# Fitting a nanobody to a mixed surface on PilT

Oily side chains benefit from being buried, while charged and polar groups pay a price for leaving water unless they find a partner. The site considered here, on the twitching motility protein PilT from Anaerofustis, puts both kinds side by side. Its helices present phenylalanine, leucine, methionine and glycine, with glutamate, arginine and histidine close by, and a binder has to accommodate the mixture.

The target sequence, which may be one domain of the protein: MVKIIGGAEGTGKTKRLIDLANNENKETKGLQVYIDSSLNHSREVMTQIRFINTSEFHIASSEMFFGFLCGLIAGNYDITKIYIDDILSIINAKHLETAIAFLDQLEAFTKEYECDITLTLGARDEDELNLLKKYEYQEA

The starting binder, a nanobody of 116 residues: EVQLVESGGGLVQPGRSLTLSCAASGFTVRNNLMGWYRQAPGKQRELVAAIFRELTEYADSVKGRFTISRDNAKNSIYLQMNSLRPEDTALYYCAAFVASLIEFYWGQGTQVTVSS

A model of the two together, with the target as the first chain:
């Protein structure tokens, strides 16, 4: 299942994702991975959660990020939870509507590999919020 | 031990071609995200091309001129660089994300210089 923490810039999406990851780690079986485009928050994530900085590899498209996720799961079957901060920045998407097909692809990924994804993204307006209604969505 | 060893760099004239090779050991190239990156003097390292199984991605500046490929039997990736330009001059790195180790690895780089 894909869960979305949404909201405008500065509404605490990253803090909420980190708090969720740290709290769920106490109860979760398997390995957890936290994916970000920077190291700014790496020290706030518990050491048991594996932190990955995508900017080191310059992943900048949805196709390559999906390939990265598939490779990650294929190389480590113990991964059961993935947290992704600021998905639009990671895939270099300027607008949410260009990323909806990718979010659908992630939903299918979670079912196929039995691996839950919680991610953050910013919606700019009500039209973008309406695109997200089909996912489990929480405002930050 | 994970190792990435690049080869094939050199000095070439504009408009010519080069093929870069990267031999990998300690993991299989088929099952891991791999790529070619470059860093020109005074610039940040940038993606040139990436490959995962049948998926490829190219920087806009090289699309149509460069081709990334993989040979699973030789556990290697390649970068075919055609129609080379002076602005392609850079240190070219092979890189991998080794999923089983959840770690990024980089080669030492091979220099490509395109000049008259």
């Amino acid at each position: 299942m894909v869960k979305i923490i949404g909201g405008a810039e500065g509404t605490g999406k990253t803090k909420r994702l980190i708090d969720l990851a740290n709290n769920e780690n106490k109860e979760t079986k398997g390995l957890q991975v936290y994916i970000d485009s920077s190291l700014n928050h790496s020290r706030e994530v518990m050491t048991q959660i594996r932190f990955i900085n995508t900017s080191e590899f310059h992943i900048a498209s949805s196709e390559m990020f999906f390939g990265f996720l598939c490779g990650l799961i294929a190389g480590n079957y113990d991964i059961t939870k993935i947290y992704i901060d600021d998905i639009l920045s990671i895939i270099n998407a300027k607008h949410l509507e260009t990323a909806i097909a990718f979010l659908d692809q992630l939903e299918a990924f979670t079912k196929e590999y039995e691996c839950d994804i919680t991610l953050t993204l910013g919606a700019r307006d009500e039209d973008e919020l309406n695109l997200l209604k089909k996912y489990e969505y929480q405002e930050a | 031990e994970v190792q990435l060893v690049e080869s094939g760099g050199g000095l070439v004239q504009p408009g010519r071609s080069l093929t870069l090779s990267c031999a990998a050991s300690g993991f299989t190239v088929r099952n891991n995200l791999m790529g070619w990156y470059r860093q020109a003097p005074g610039k940040q390292r940038e993606l040139v091309a990436a490959i995962f199984r049948e998926l490829t991605e190219y920087a806009d500046s090289v699309k149509g001129r460069f081709t990334i490929s993989r040979d699973n039997a030789k556990n290697s990736i390649y970068l075919q660089m055609n129609s080379l330009r002076p602005e392609d001059t850079a240190l070219y790195y092979c890189a991998a994300f080794v999923a089983s180790l959840i770690e990024f690895y980089w080669g030492q780089g091979t220099q490509v210089t395109v000049s008259s």

Every structure and binding outcome below is predicted by computation, and none has been measured. Residues are numbered sequentially along each chain, without an antibody numbering scheme.

In the starting model, all three binding loops (CDR1, CDR2 and CDR3) touch the target, as does part of the framework. A script chooses the edits, and each variant is built on and compared with the best so far, called the working design.

## Design 1: Phe52 to Asn

What happens to affinity when Phe52 to Asn is introduced into the binder?

Prediction: Affinity rises.

Phe52, in CDR2, lies against target Gly67, Cys70 and Gly71. The smaller, polar Asn gives up those contacts and meets target Met64 instead, which suggests that a large ring is an awkward fit at this position. This variant becomes the working design.

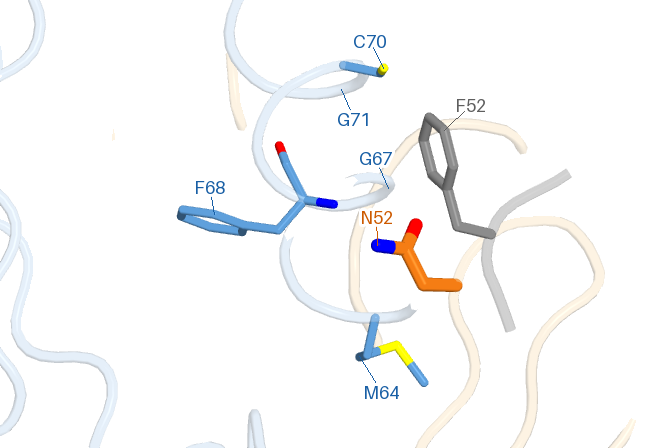
Phe52 to Asn, with the old side chain in gray, the new one in orange, and target Met64, Gly67, Phe68, Cys70 and Gly71 in blue. Throughout, dashed lines are the polar contacts of just the one model drawn; the text counts only contacts that most of the models share.

## Design 2: Asn52 to Thr and Ala99 to Phe

Would Asn52 to Thr, together with Ala99 to Phe, strengthen the binder's grip?

Prediction: Yes, the pair strengthens modelled binding.

Thr52 touches target Met64 as Asn did. In CDR3, Phe99 keeps alanine's backbone hydrogen bond to target Asn76 and adds contact with Phe68, Gly71 and Leu72. Glycine leaves room on a helix surface, and covering it with a ring plausibly helps, although the two edits are not tested separately. Binder Leu33 loses target Ile59, and binder Ile102 loses target Leu72. Both edits carry forward.

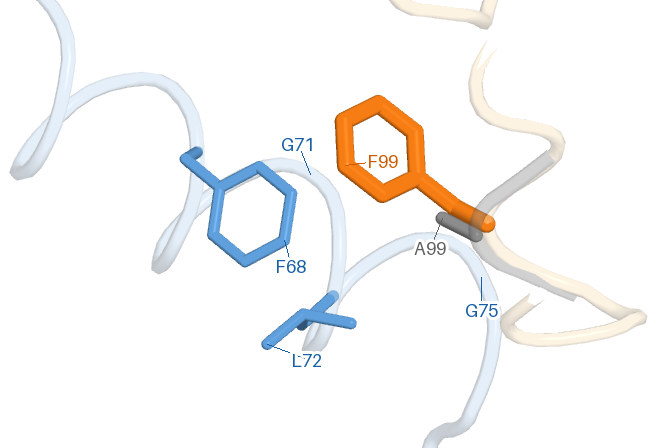
Ala99 to Phe beside target Phe68, Gly71, Leu72 and Gly75.

## Design 3: Leu55 to Phe

Does the Leu55 to Phe variant lose affinity for the target?

Prediction: Yes, affinity is lost.

Leu55, in CDR2, rests on target Glu63 and Met64. Phe keeps Glu63 but trades Met64 for Gly67, and binder Thr52 and Glu57 also let go of Met64. Uncovering that hydrophobic side chain may contribute to the loss. Leu55 stays.

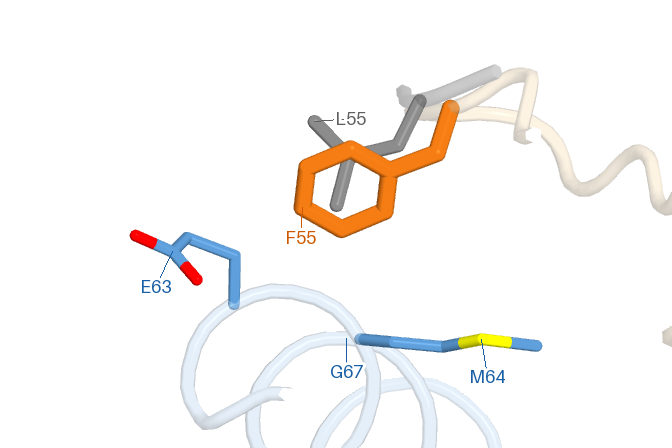
Leu55 to Phe near target Glu63, Met64 and Gly67.

## Design 4: Thr56 to Ile

Does Thr56 to Ile bring about stronger binding than that of the working design?

Prediction: Yes, stronger binding is expected.

Neither residue makes lasting contact with the target from this CDR2 position, so the contacts do not explain the gain. Ile56 joins Thr52 and Phe99 in the working design.

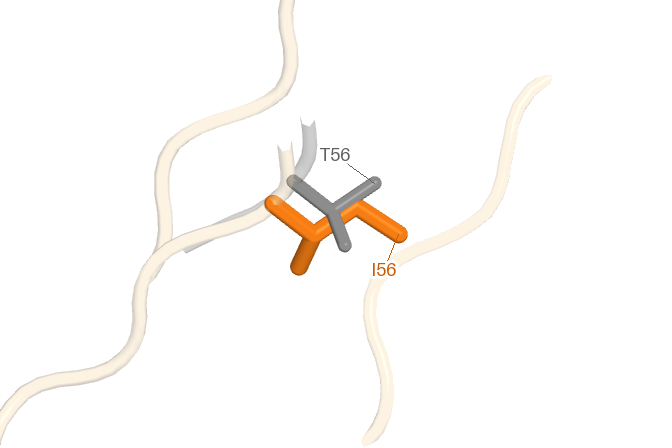
Thr56 to Ile, with no target residue near enough to draw.

## Design 5: Leu55 to Tyr

If the binder carried Leu55 to Tyr, would its binding get stronger?

Prediction: No, it would weaken instead.

Tyr touches target Glu63 and Met64 just as Leu does. The differences appear in CDR3, where Phe97 loses target Leu72 and Ile102 loses its backbone hydrogen bond to target Arg50. Making room for the ring may shift how the whole binder sits. The edit is dropped.

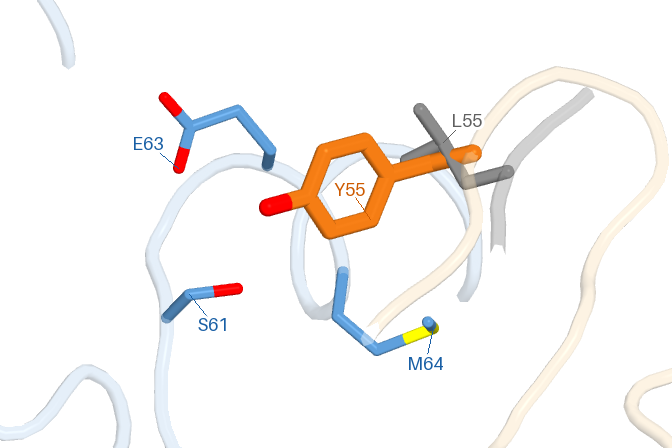
Leu55 to Tyr near target Ser61, Glu63 and Met64.

## Design 6: Leu55 to Phe, next to Ile56

With Ile56 now in the binder, does Leu55 to Phe favor or disfavor binding?

Prediction: It disfavors binding.

This time Phe retains target Glu63 and Met64 while adding Gly67, and binder Leu33 also reaches Met64. However, binder Thr52 and Glu57 again lose Met64, and binder Phe97 loses target Leu72. The ring appears to gain contact at the expense of other residues. The working design keeps Leu55.

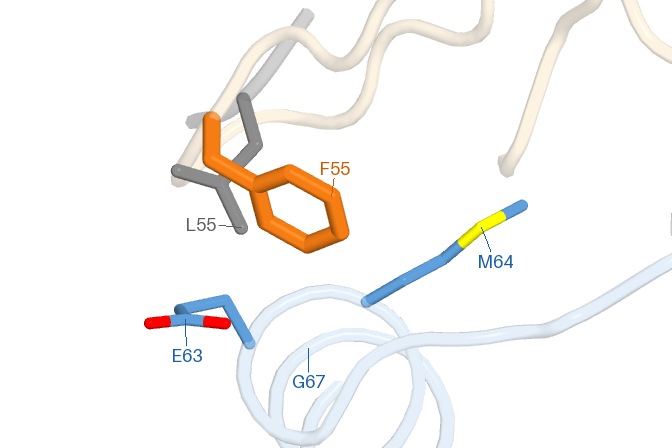
Leu55 to Phe alongside target Glu63, Met64 and Gly67.

## Design 7: Leu33 to Ile and Glu57 to Asp

What happens to affinity when the binder takes both Leu33 to Ile and Glu57 to Asp?

Prediction: Computed affinity falls sharply.

In CDR1, position 33 switches from target Phe57 to Phe68. In CDR2, Glu57 hydrogen-bonds to target Ser61 and leans on Met64, whereas Asp, one carbon shorter, bonds to target His58 instead. Framework Tyr37 gains a hydrogen bond to the backbone of target Glu56 but stops packing against Phe57, and binder Thr52 loses target Met64. Even conservative edits can rearrange an interface, though either could be responsible here. Neither is kept.

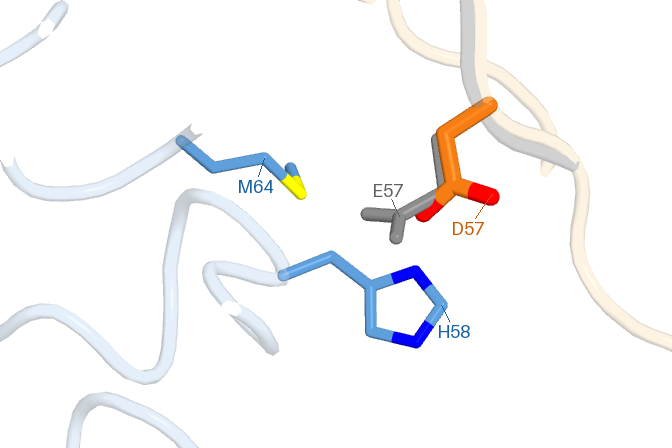
Glu57 to Asp near target His58 and Met64, with the old binder laid onto the new pose.

## Design 8: Ile102 to Glu and Phe104 to Trp

Would Ile102 to Glu with Phe104 to Trp tighten the binder's hold?

Prediction: No, the modelled hold is far weaker.

In CDR3, Ile102 contacts target Arg50, Ile52 and Asn76. Glu keeps only Arg50 and forms a salt bridge with it, as does binder Glu103. Trp104 stays on target Phe57 but exchanges contact with Glu56 for a hydrogen bond to the backbone of Asn53. Binder Phe99 and Leu101 lose their backbone hydrogen bonds to target Asn76 and Arg50, respectively. The new charge pairs apparently cannot repay the lost packing and backbone bonds, and both edits are discarded.

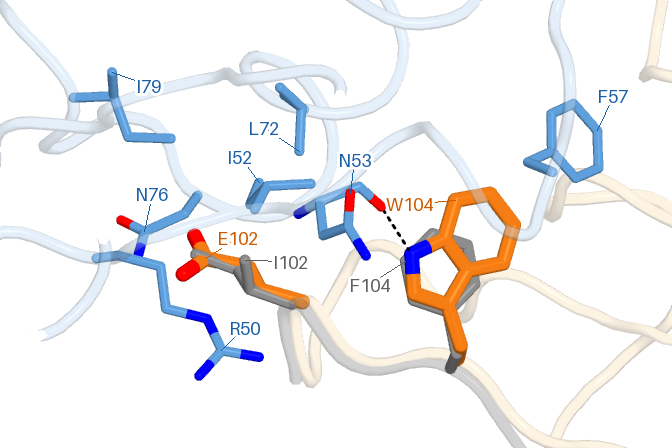
Ile102 to Glu and Phe104 to Trp among target residues including Arg50, Ile52, Asn53, Phe57 and Asn76.

## Design 9: Phe99 to Arg

Does the Phe99 to Arg variant lose affinity?

Prediction: Yes, it loses a great deal.

Phe99 covers target Phe68, Gly71 and Leu72. With Arg, the binder cannot be placed reliably, so its new contacts are unknown. A likely reason is the cost of bringing a charge onto this nonpolar patch. Phe99 remains.

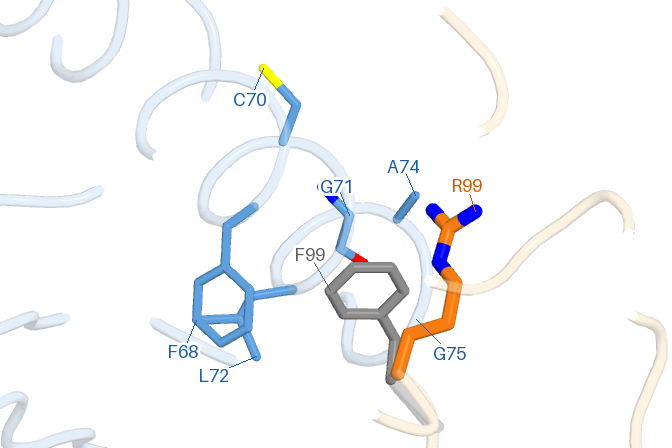
Phe99 to Arg, laid onto the earlier design's pose, near target residues including Phe68, Gly71 and Leu72.

## Design 10: Gly35 to Arg and Glu57 to Asp

Do Gly35 to Arg and Glu57 to Asp give stronger binding than the working design has?

Prediction: No, binding is expected to weaken greatly.

Gly35, in CDR1, has no stable target contact, while binder Glu57 engages target Ser61 and Met64. The variant yields no trustworthy model of the complex. Arg may crowd its surroundings and Asp may fall short of Ser61, but their effects cannot be separated. Neither edit carries forward.

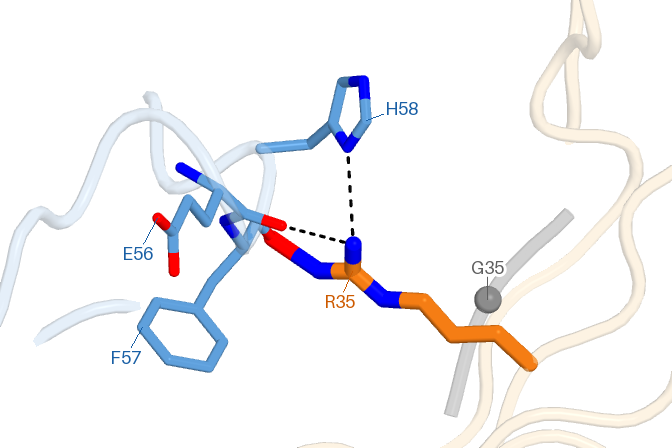
Gly35 to Arg near target Glu56, Phe57 and His58.

## Design 11: Gly35 to Ala and Ser100 to Asp

If the binder carried Gly35 to Ala and Ser100 to Asp, would it bind more strongly?

Prediction: No, it would bind much more weakly.

Ala35, like Gly, makes no persistent target contact. In CDR3, Ser100 only grazes target Gly75 and Asn76, while Asp settles against Gly75. These small changes do not explain so large a loss. Crowding at position 35 and an unpaired charge at position 100 are both possible causes. The pair is set aside.

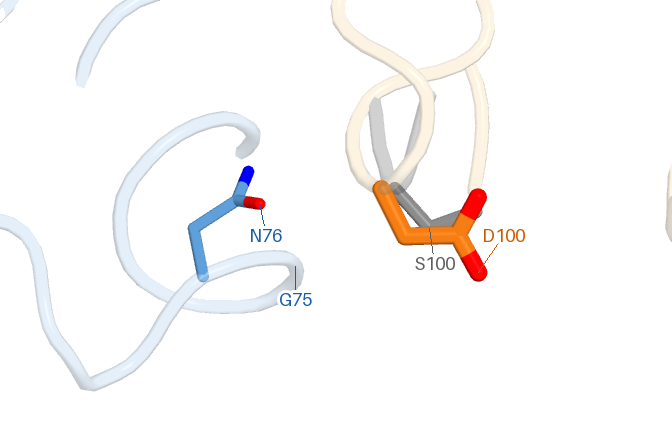
Ser100 to Asp beside target Gly75 and Asn76.

## Design 12: Glu57 to Asp and Ile102 to Leu

Does combining Glu57 to Asp with Ile102 to Leu favor or disfavor binding?

Prediction: It strongly disfavors binding.

Asp57 loses the hydrogen bond to target Ser61 and merely brushes His58 and Met64. Leu102 still touches target Arg50 and Asn76, but loses Ile52 and the backbone hydrogen bond to Arg50. Binder Tyr37 gains packing and a hydrogen bond with target Glu56, which seemingly does not compensate. Both edited positions give up interactions, so neither takes sole blame. The working design is unchanged.

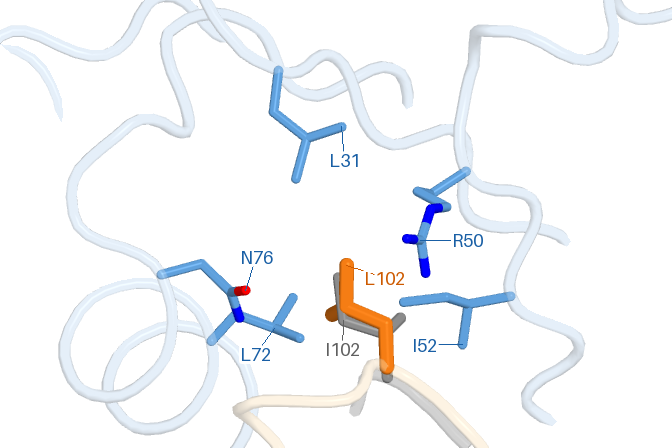
Ile102 to Leu among target Leu31, Arg50, Ile52, Leu72 and Asn76.

## Design 13: Phe99 to Tyr

How does affinity respond to Phe99 to Tyr?

Prediction: Affinity holds roughly steady.

Tyr preserves the contacts with target Phe68, Gly71 and Leu72 and the backbone hydrogen bond to Asn76. Set beside the Arg result, this suggests that the aromatic ring is what counts and that a hydroxyl is tolerated. Phe99 is retained.

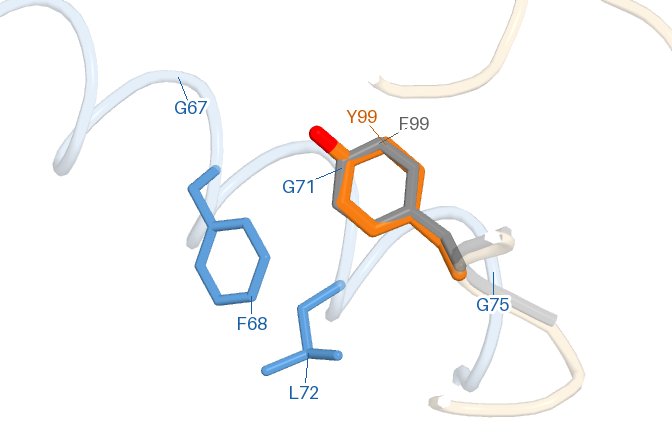
Phe99 to Tyr beside target Gly67, Phe68, Gly71, Leu72 and Gly75.

## Design 14: Gly35 to Val

Would Gly35 to Val strengthen the binder's grip?

Prediction: No, it weakens the modelled grip.

Neither residue steadily touches the target, although nearby binder Tyr37 gains a hydrogen bond to the backbone of target Glu56. The contacts offer no clear cause. Added bulk may disturb the binder's own packing, which would also fit the Ala and Arg variants. Gly35 stays.

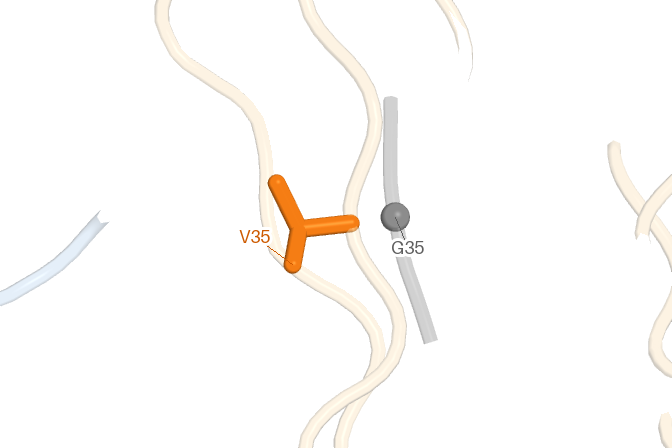
Gly35 to Val, with no target residue close enough to show.

## Design 15: Ser100 to Gln

Does the Ser100 to Gln variant give up affinity?

Prediction: No, affinity is about the same.

Gln rests on target Gly75, where Ser only skims Gly75 and Asn76. The position seems to have room for a longer neutral side chain without benefiting from it. The working design keeps Ser100.

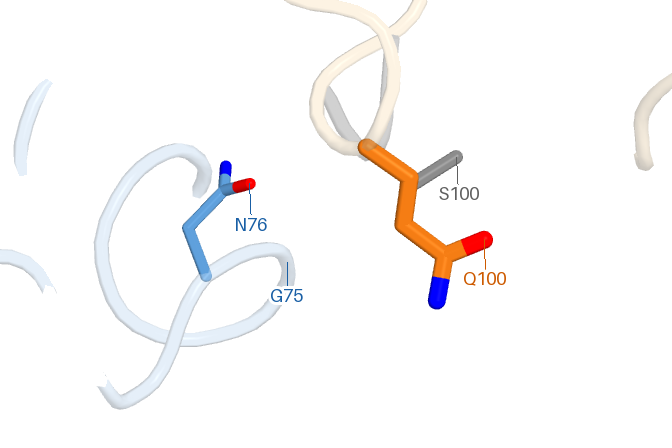
Ser100 to Gln beside target Gly75 and Asn76.

## Design 16: Met34 to Ile

Does Met34 to Ile bring about stronger binding?

Prediction: No, computed binding roughly matches the working design.

Neither side chain has a lasting target contact. This CDR1 position usually points into the nanobody core, where one hydrophobic residue can plausibly replace another. Met34 remains.

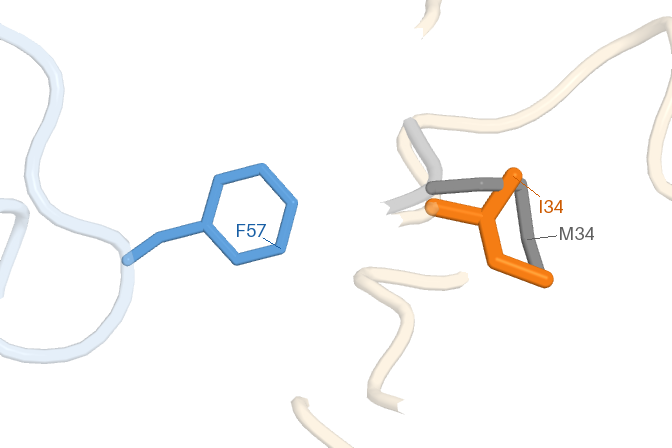
Met34 to Ile, shown with target Phe57.

## Design 17: Leu55 to Arg

If the binder carried Leu55 to Arg, would binding get stronger?

Prediction: No, it would be expected to weaken.

Arg touches target Glu63 without forming a salt bridge, and it loses leucine's contact with Met64. It appears to surrender hydrophobic packing with no charge pairing in return. Leu55 stays.

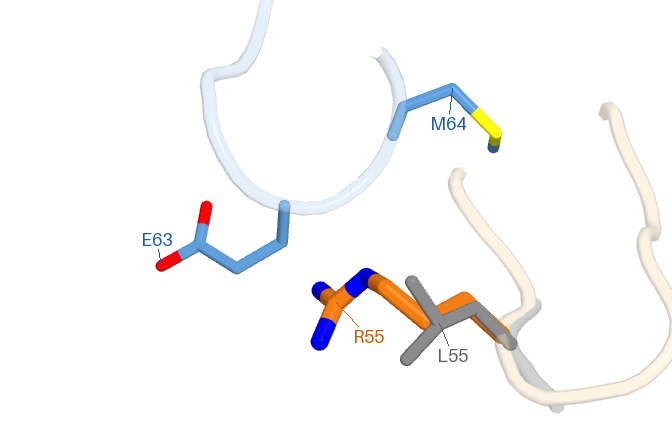
Leu55 to Arg near target Glu63 and Met64.

## The best design

Design 4 is the best overall, combining Phe52 to Thr, Thr56 to Ile and Ala99 to Phe. It is predicted to bind far better than the starting nanobody, and its interface is modelled with confidence.

Its sequence: EVQLVESGGGLVQPGRSLTLSCAASGFTVRNNLMGWYRQAPGKQRELVAAITRELIEYADSVKGRFTISRDNAKNSIYLQMNSLRPEDTALYYCAAFVFSLIEFYWGQGTQVTVSS

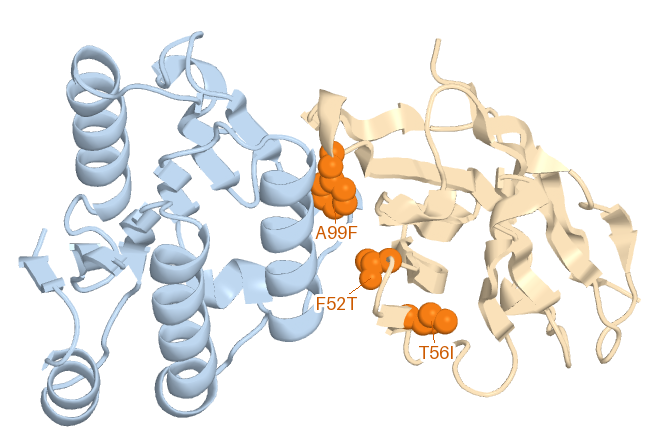
The whole final complex, with the target in pale blue, the binder in pale orange and the side chains that differ from the start as orange spheres.

## What this target wants from a binder

The predictions favor a hydrophobic CDR3 held by backbone hydrogen bonds. An aromatic residue at binder position 99, Phe or Tyr, covers target Phe68, Gly71 and Leu72. Binder Phe97, Ile102 and Phe104 extend the packing over target Ile52 and Phe57, while the backbones of binder Leu101 and Ile102 bond to target Arg50. Outside that loop, binder Leu33, Tyr37, Arg45 and Leu47 gather around target Phe57 and His58.

In CDR2, the predictions favor nonaromatic side chains around target Met64: a small polar residue at 52, Leu at 55 and Glu at 57, which also reaches target Ser61. They prefer Ile to Thr at binder position 56 and favor Gly at 35, for reasons the contacts leave open. Ile at 34 and Gln at 100 are tolerated.

The predictions argue against Phe, Tyr or Arg at binder position 55, Arg at 99 and added bulk at 35. Asp at 57 or 100, Ile at 33, Glu or Leu at 102 and Trp at 104 are also suspect, although each appears only alongside another edit.